Binding a hydrophobic site on a putative Helicobacter beta-galactosidase

A surface made largely of phenylalanine, leucine and proline gives a binder plenty to bury but few polar side chains to align against. The site considered here, on a putative beta-galactosidase from Helicobacter (possibly a single domain of it), mixes such groups with scattered acids, amides and exposed backbone. Covering a polar group costs it its water, so a binder must balance nonpolar packing against hydrogen bonding. All structures and binding outcomes below come from computing and evaluating model interfaces, and none is measured.

Target sequence: MSILRRACQILAQVFPDAHFILDSNTIQNPGLFVIIEGVERLDIQSVRLPCSLYCAFLGVGNQLWENLDPILDFFHSNPSFLEGRFDFYKMSLQEVKEHLSLAHVQFSLRLFKE

Starting minibinder, 75 residues: ENYKNASEEEVKKVLEKLEKEVDEAVAKIKAEKDPKKKKELKLEGYRMAFRMFIIFAYRENMEPVARLRRKLFRQ

Predicted structure:
């Protein structure tokens, strides 16, 4: 099974009902959106896939942080699931359009070659 | 299902059901002694938490959902 297919399977299992997209400019509705940004060789035995998770939701202000805390809780421990390690780098927040907020989580998925 | 057009009463019923499901999931994680099975149960908890985000992403008051998700992530 290819590295990209394995990565997609892992991401789809961890982030249920997520939409795999190529460009964040296509995000117009609430939901979860995933971009695999690339593939990097980490060493002879492993690869690193830079990824983005976009969490789009309605709302602003203090309730924003309550929506974001569980995302940070998941990523803060750099968890390993399904043979992939999730390395958190950054979360940023923006407003895409009136009342639609977007949390952008930058992370990498580390996989061993098999 | 995203509950975009759900009434406040429908949302309340869904939250009550989700709270029971979250408490059951947390109890299963705490009781499991096999590290491999416990990790699988934790993953199911994370999936549940992300699904709750999707279900309620069209609604502005997310505090009750955030509390339930925090229960799952404390495992």
């Amino acid at each position: 099974m290819s590295i990209l297919r394995r990565a997609c399977q892992i991401l789809a299992q961890v982030f249920p009902d997520a939409h795999f997209i190529l460009d964040s400019n296509t995000i117009q509705n609430p939901g979860l959106f995933v971009i695999i940004e690339g593939v990097e060789r980490l060493d002879i035995q492993s690869v690193r896939l830079p990824c983005s998770l976009y969490c789009a939701f309605l709302g602003v202000g203090n309730q924003l942080w309550e929506n974001l805390d569980p995302i940070l809780d998941f990523f803060h421990s750099n968890p390993s699931f399904l043979e992939g390690r999730f390395d958190f780098y950054k979360m940023s927040l923006q407003e895409v359009k009136e009342h639609l907020s977007l949390a952008h989580v930058q992370f990498s998925l580390r996989l061993f070659k098999e | 299902e995203n509950y975009k057009n759900a009434s406040e009463e429908e949302v309340k019923k869904v939250l009550e059901k989700l709270e029971k499901e979250v408490d059951e999931a947390v109890a299963k994680i705490k009781a499991e002694k096999d590290p491999k099975k416990k990790k699988e149960l934790k993953l199911e908890g994370y999936r549940m938490a992300f699904r709750m985000f999707i279900i309620f992403a069209y609604r502005e008051n997310m505090e009750p959902v955030a509390r339930l998700r925090r229960k799952l992530f404390r495992q």

The binder's second helix lies across the target's loops and strands, while its third meets the target helix bearing P70. Each mutant is made from, and compared with, the best design so far, called the current lead. Residues belong to the binder unless assigned to the target.

In K39L+R69N, the original lysine hydrogen-bonds to the backbone of target S80 and rests on target F81, while the arginine bonds to the backbone of target E66 and rests on target P70. The predicted change is neutral, and the starting design stays. L39 makes no lasting contact and N69 keeps only the proline, suggesting that both hydrogen bonds are dispensable.

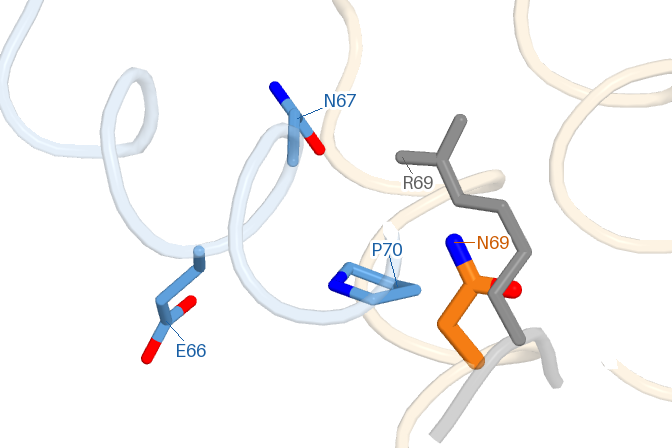
R69N near target E66, N67 and P70, with the old side chain gray, the new one orange and target residues blue. Here and below, any dashes link polar atoms that lie close in one sampled model; the text goes by what most predictions agree on, which may be fewer bonds.

R51F+A57R replaces an arginine lying against target P16 and an alanine that touches target F57 and pairs its backbone with that of target L58. For predicted binding, the pair is harmful. No reliable pose emerges. A long side chain at 57 might obstruct the backbone pairing, though R51F could also be responsible.

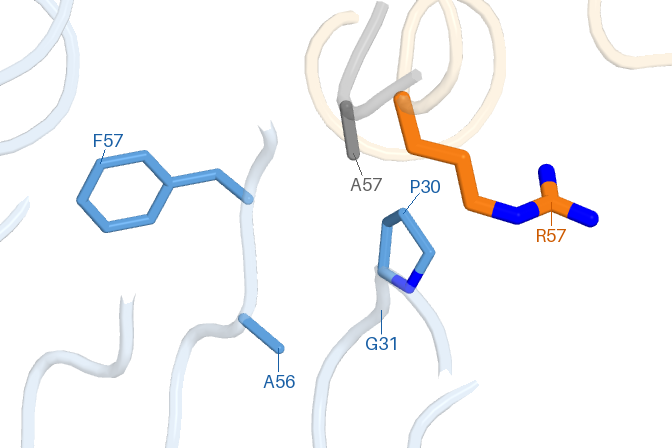
A57R beside target P30, G31, A56 and F57.

I54F+R59Q alters an isoleucine packed against target D17 and L32, and a loop arginine that grazes target L58. Incorporating both is expected to reduce affinity. The complex cannot be modelled with confidence, so a poor fit for the larger ring at 54 is only a conjecture.

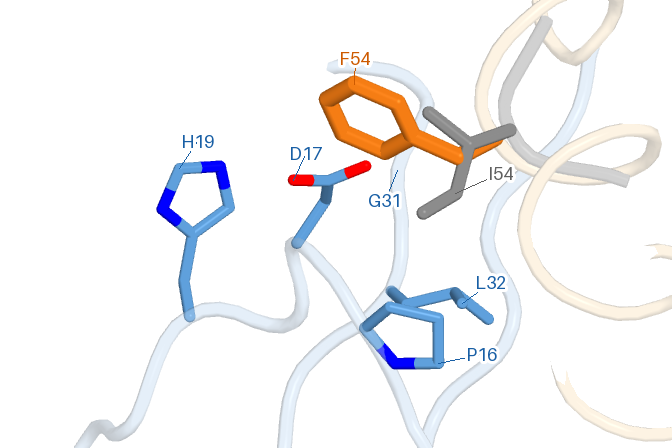
I54F among target P16, D17, G31 and L32.

A57E+N61H returns to the alanine beside target F57 and also changes a loop asparagine at the fringe of target Q63. Modelled binding worsens greatly, with no dependable placement of the binder. Burying a carboxylate beside an aromatic ring would be costly, although the histidine's share is unknown.

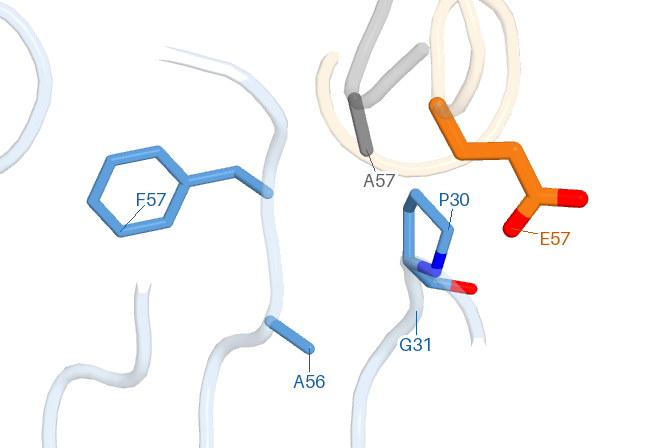
A57E beside target P30, G31, A56 and F57.

A57L+F73L puts leucine in place of the same alanine and of a phenylalanine resting on target P70 and D73. The prediction is a major setback, again without a trustworthy pose. Basic, acidic and nonpolar replacements at 57 have all fared poorly, which points to limited room, though each had a companion replacement.

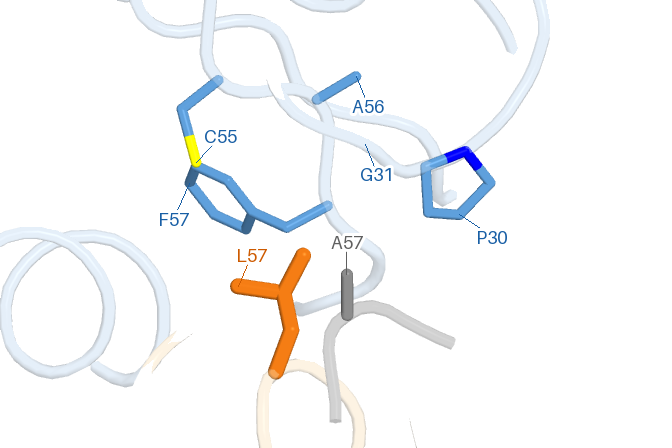
A57L beside target P30, G31, C55 and F57.

F73H changes only the ring that lies on target P70 and D73. For binding to the target, it is predicted to be beneficial, and this mutant becomes the current lead. Histidine keeps the same neighbours. It remains flat enough to cover proline, and its polar nitrogens probably suit the adjacent aspartate better than a phenyl ring does.

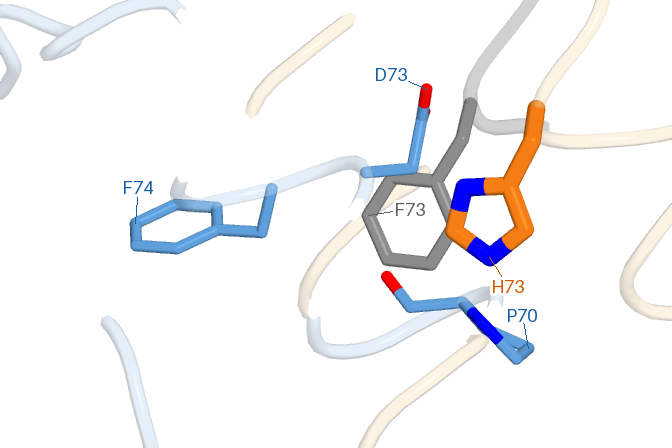
F73H against target P70, D73 and F74.

K39R+F53L changes the lysine at target S80 and F81, together with a phenylalanine nestled among target L32, C55, A56, F57 and I71. These replacements are expected to lower affinity, and they yield no convincing pose. Since the mutant with leucine at 39 was neutral, underfilling the hydrophobic pocket at 53 is the likelier cause.

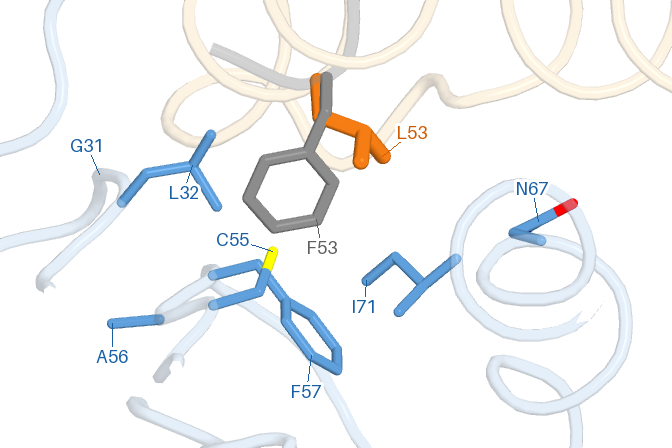
F53L among target L32, C55, A56, F57 and I71.

In I54N+R69F, the outgoing isoleucine touches target L32, while the arginine, in the current lead, bonds to the backbone of target N67 and lies on target P70. Predicted binding improves, and both replacements are carried forward. N54 hydrogen-bonds to the backbone of target P16 and L32, and F69 covers target P70 and I71. Satisfying backbone groups and burying nonpolar surface could each help, but their contributions cannot be separated.

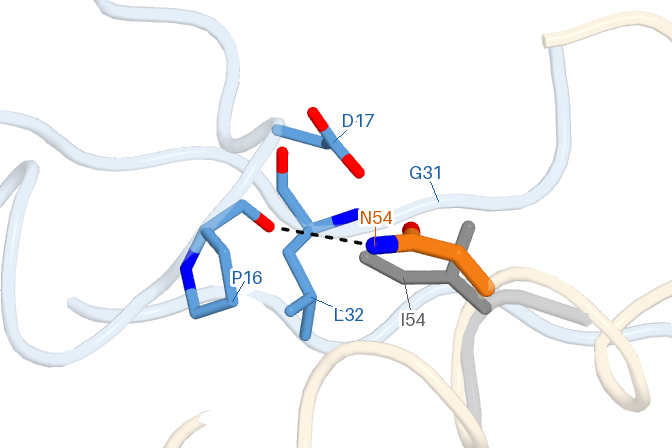
I54N among target P16, D17, G31 and L32.

Y46K exchanges a tyrosine packed against target F74 and F81 for lysine. The computed result is a severe setback. K46 lies against target D73 instead, the binder shifts, and L43 leaves target V14 and L82. As the only replacement, it makes a strong case that this aromatic patch needs a ring or similar bulk, for which a nearby opposite charge does not compensate.

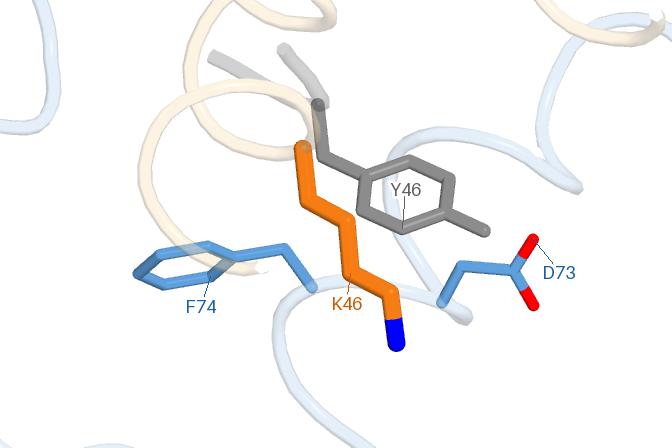
Y46K near target D73 and F74, with the old binder laid onto the new pose.

F50A+F53L shrinks the ring contacting target F15, P16, L32 and F74, along with its neighbour in the pocket lined by target C55, F57 and I71. The modelled effect on binding is very harmful, and no credible pose is found. Together the replacements presumably hollow out the centre of the interface.

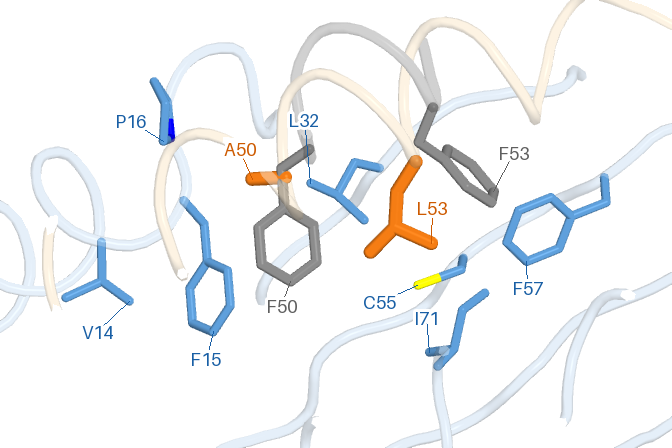
F50A+F53L among target F15, P16, L32, C55, F57 and I71.

K39S+N54Y replaces a lysine now only brushing target S80 and F81, and the asparagine bonded to the backbone of target P16 and L32. Incorporating them is predicted to cut affinity sharply. Yet S39 bonds to the backbone of target S80, and Y54 to that of target D17 and L32, with added packing. These contacts do not explain the loss, although A57's departure from target P30 may hint at crowding.

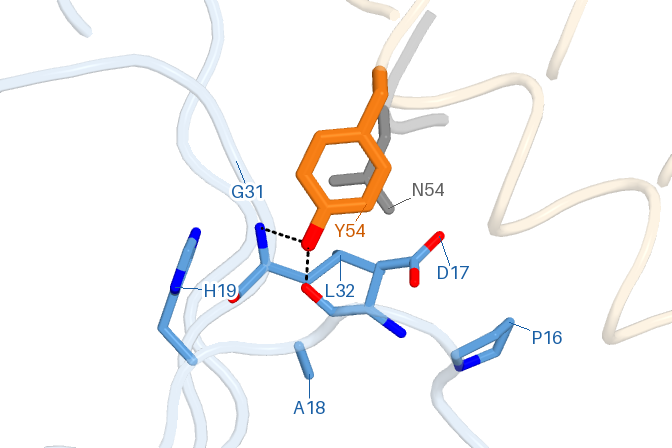
N54Y among target P16, D17, G31 and L32.

L43S+Y58M changes a leucine set among target V14, F81 and L82, and a tyrosine lying on target P30. Computed binding is much worse, with no well-defined complex. Serine would leave a greasy patch uncovered and methionine lacks a flat face for proline, so either could be at fault.

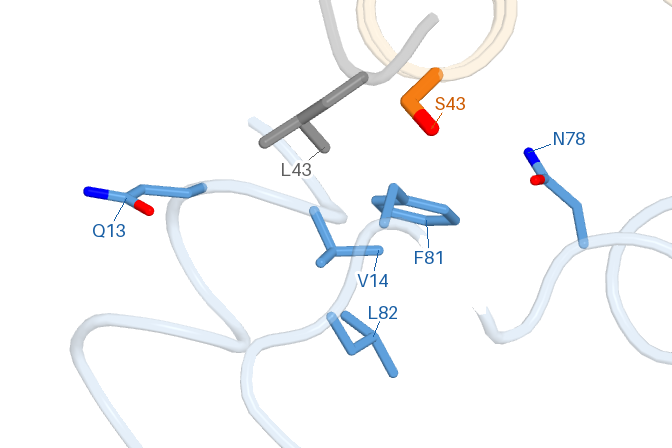
L43S near target Q13, V14, F81 and L82.

R51K+Y58L alters the arginine on target P16 and the tyrosine on target P30. The prediction amounts to a large setback. K51 only skims target P16 and D17, and F50 loses target P16, while L58 still reaches target P30. Looser cover of one proline and the loss of a ring on the other are both plausible causes.

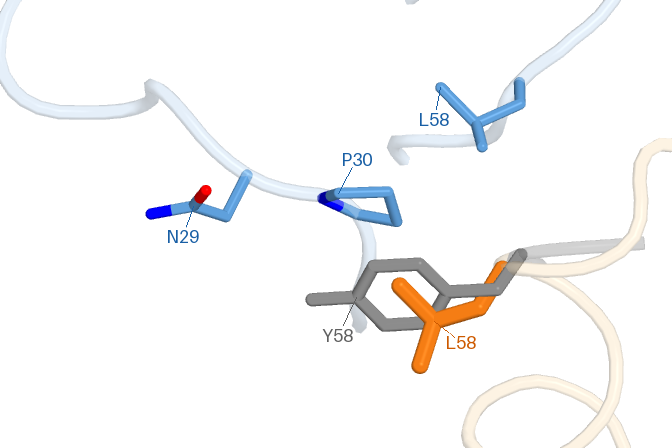
Y58L beside target N29, P30 and L58.

E63S+F69M replaces a glutamate in marginal contact with target N67 and the phenylalanine on target P70 and I71. For predicted binding, the pair is inconsequential, and the current lead stands. S63 hydrogen-bonds to target N67, while M69 retains only target P70. Either the changes offset each other or both positions are tolerant.

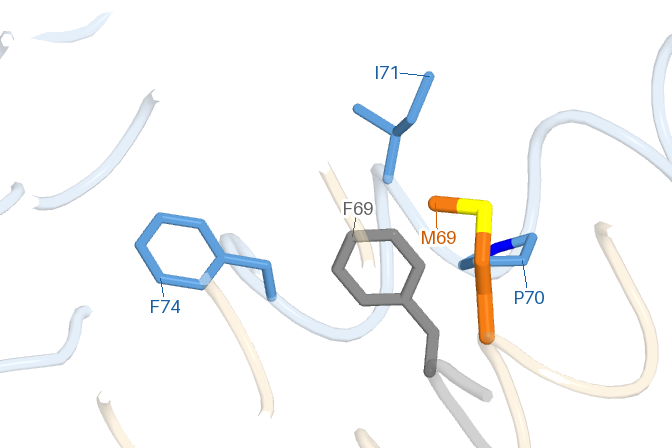
F69M against target P70, I71 and F74.

A6M+E60N changes an alanine with no persistent target contact and a glutamate resting on target L58, both in loops. Incorporating them is expected to boost affinity greatly, and this mutant becomes the current lead. M6 stays clear of the target and N60 just grazes target L58, G59 and V60, but Y3 now packs against target D17 and hydrogen-bonds to it. The gain may be indirect, perhaps through a repositioned N-terminal loop, and neither replacement can be credited alone.

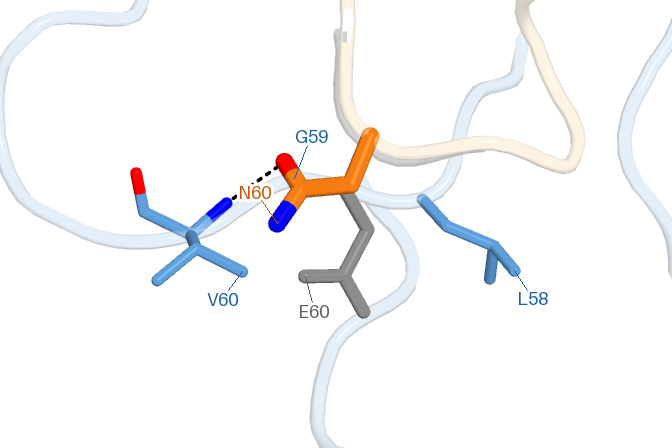
E60N beside target L58, G59 and V60.

E1Q+R47Y alters the terminal glutamate, which brushes target D17, and an arginine that lies along target Q13 and bonds to its backbone. Modelled binding worsens substantially. Q1 settles on target D17 and Y47 spreads over target Q13, V14 and P16, but the hydrogen bond disappears and L43 and H73 lose contacts. Broader packing may be a poor substitute for arginine's bond to the backbone.

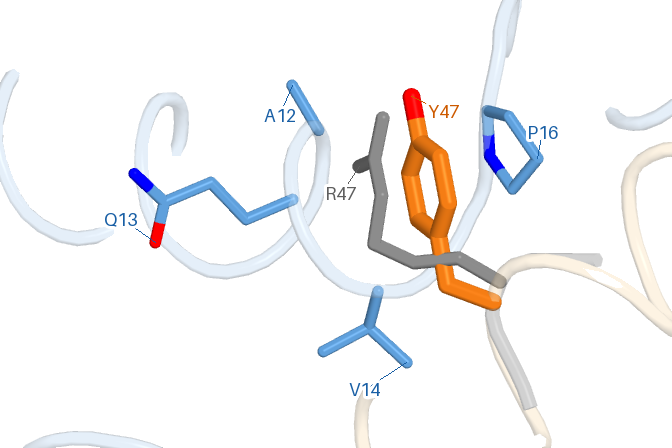
R47Y near target A12, Q13, V14 and P16.

K17E+N54I reverses a charge in the first helix, where the lysine has no regular target contact, and removes the asparagine bonded to the backbone of target P16. The predicted setback is large. E17 makes no steady contact either, while I54 touches target L32 without the hydrogen bond. This supports a small polar residue at 54, though the charge reversal could also disturb the binder.

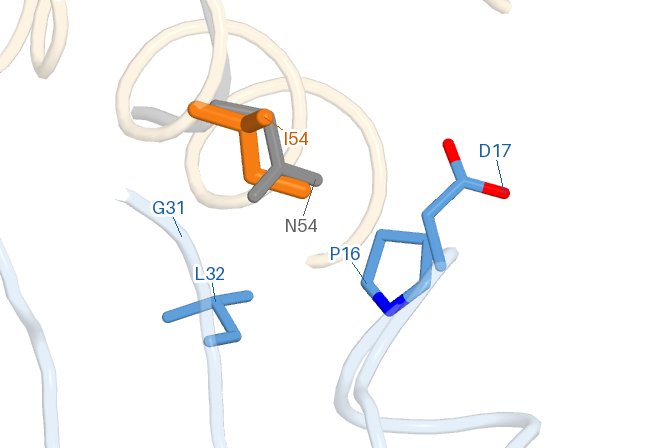
N54I among target P16, D17, G31 and L32.

Y46M+F50H replaces the tyrosine on target F74 and F81 and the phenylalanine spanning target F15, P16, L32 and F74. For binding, the combination is computed to be highly damaging, and it leaves the pose unresolved. In line with the earlier mutants at these positions, smaller or more polar side chains seem unable to stand in for the two rings.

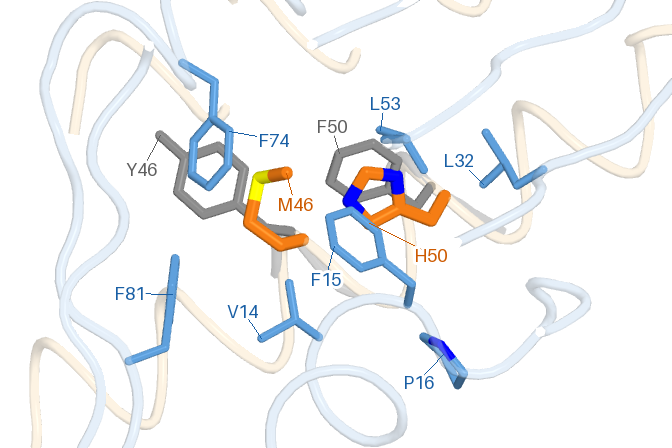
Y46M+F50H among target F15, P16, L32, F74 and F81.

Y58S+H73F changes the tyrosine on target P30 and the histidine, which in the current lead bonds to the backbone of target P70 and touches target D73 and F74. Incorporating the pair is predicted to reduce affinity steeply. S58 still meets target P30, but F73 keeps only target D73, and Y3 lets go of target D17. The earlier single replacement favored histidine at 73, and losing the ring at 58 probably adds to the cost.

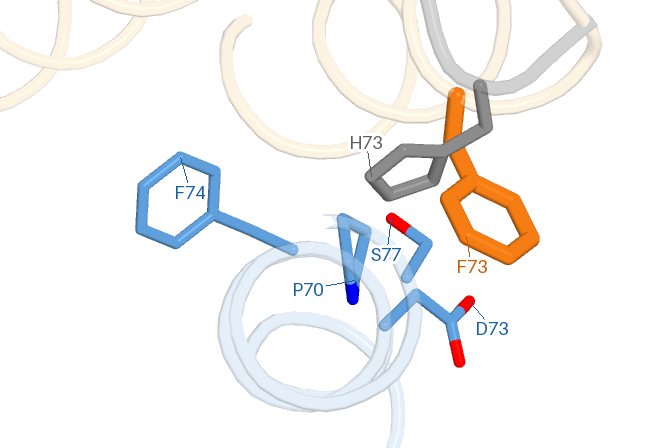
H73F against target P70, D73 and F74.

The best design overall is A6M+I54N+E60N+R69F+F73H. It is predicted to bind far better than the starting design, and its interface is modelled with confidence.

Final sequence: ENYKNMSEEEVKKVLEKLEKEVDEAVAKIKAEKDPKKKKELKLEGYRMAFRMFNIFAYRNNMEPVARLFRKLHRQ

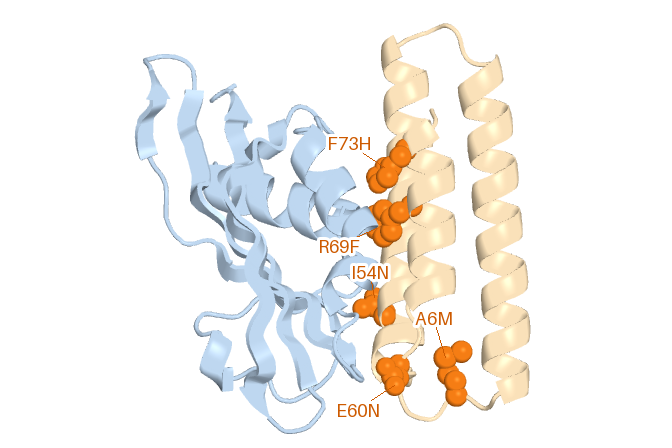
The final complex, with the target pale blue, the binder pale orange and side chains differing from the start shown as orange spheres.

For this target, the predictions favor a large hydrophobic face on the second helix: L43 on target V14, F81 and L82, Y46 on target F74 and F81, F50 between target F15 and L32, and F53 beside target C55 and F57. They also favor a small residue at 57, where the backbones pair, and tyrosine at 58 over target P30. Only Y46 was tested alone, so the others are inferred from paired replacements.

Around that core, the models prefer polar groups that meet target backbone, with arginine at 47 for target Q13, asparagine at 54 for target P16, and histidine at 73 for target P70 beside target D73. M6 and N60 are favored as a pair, accompanied by Y3 reaching target D17, while position 69 appears fairly tolerant. The predictions argue against shrinking the core side chains or making them polar, against bulk at 54 or 57, and against assuming that extra contacts will mean tighter binding.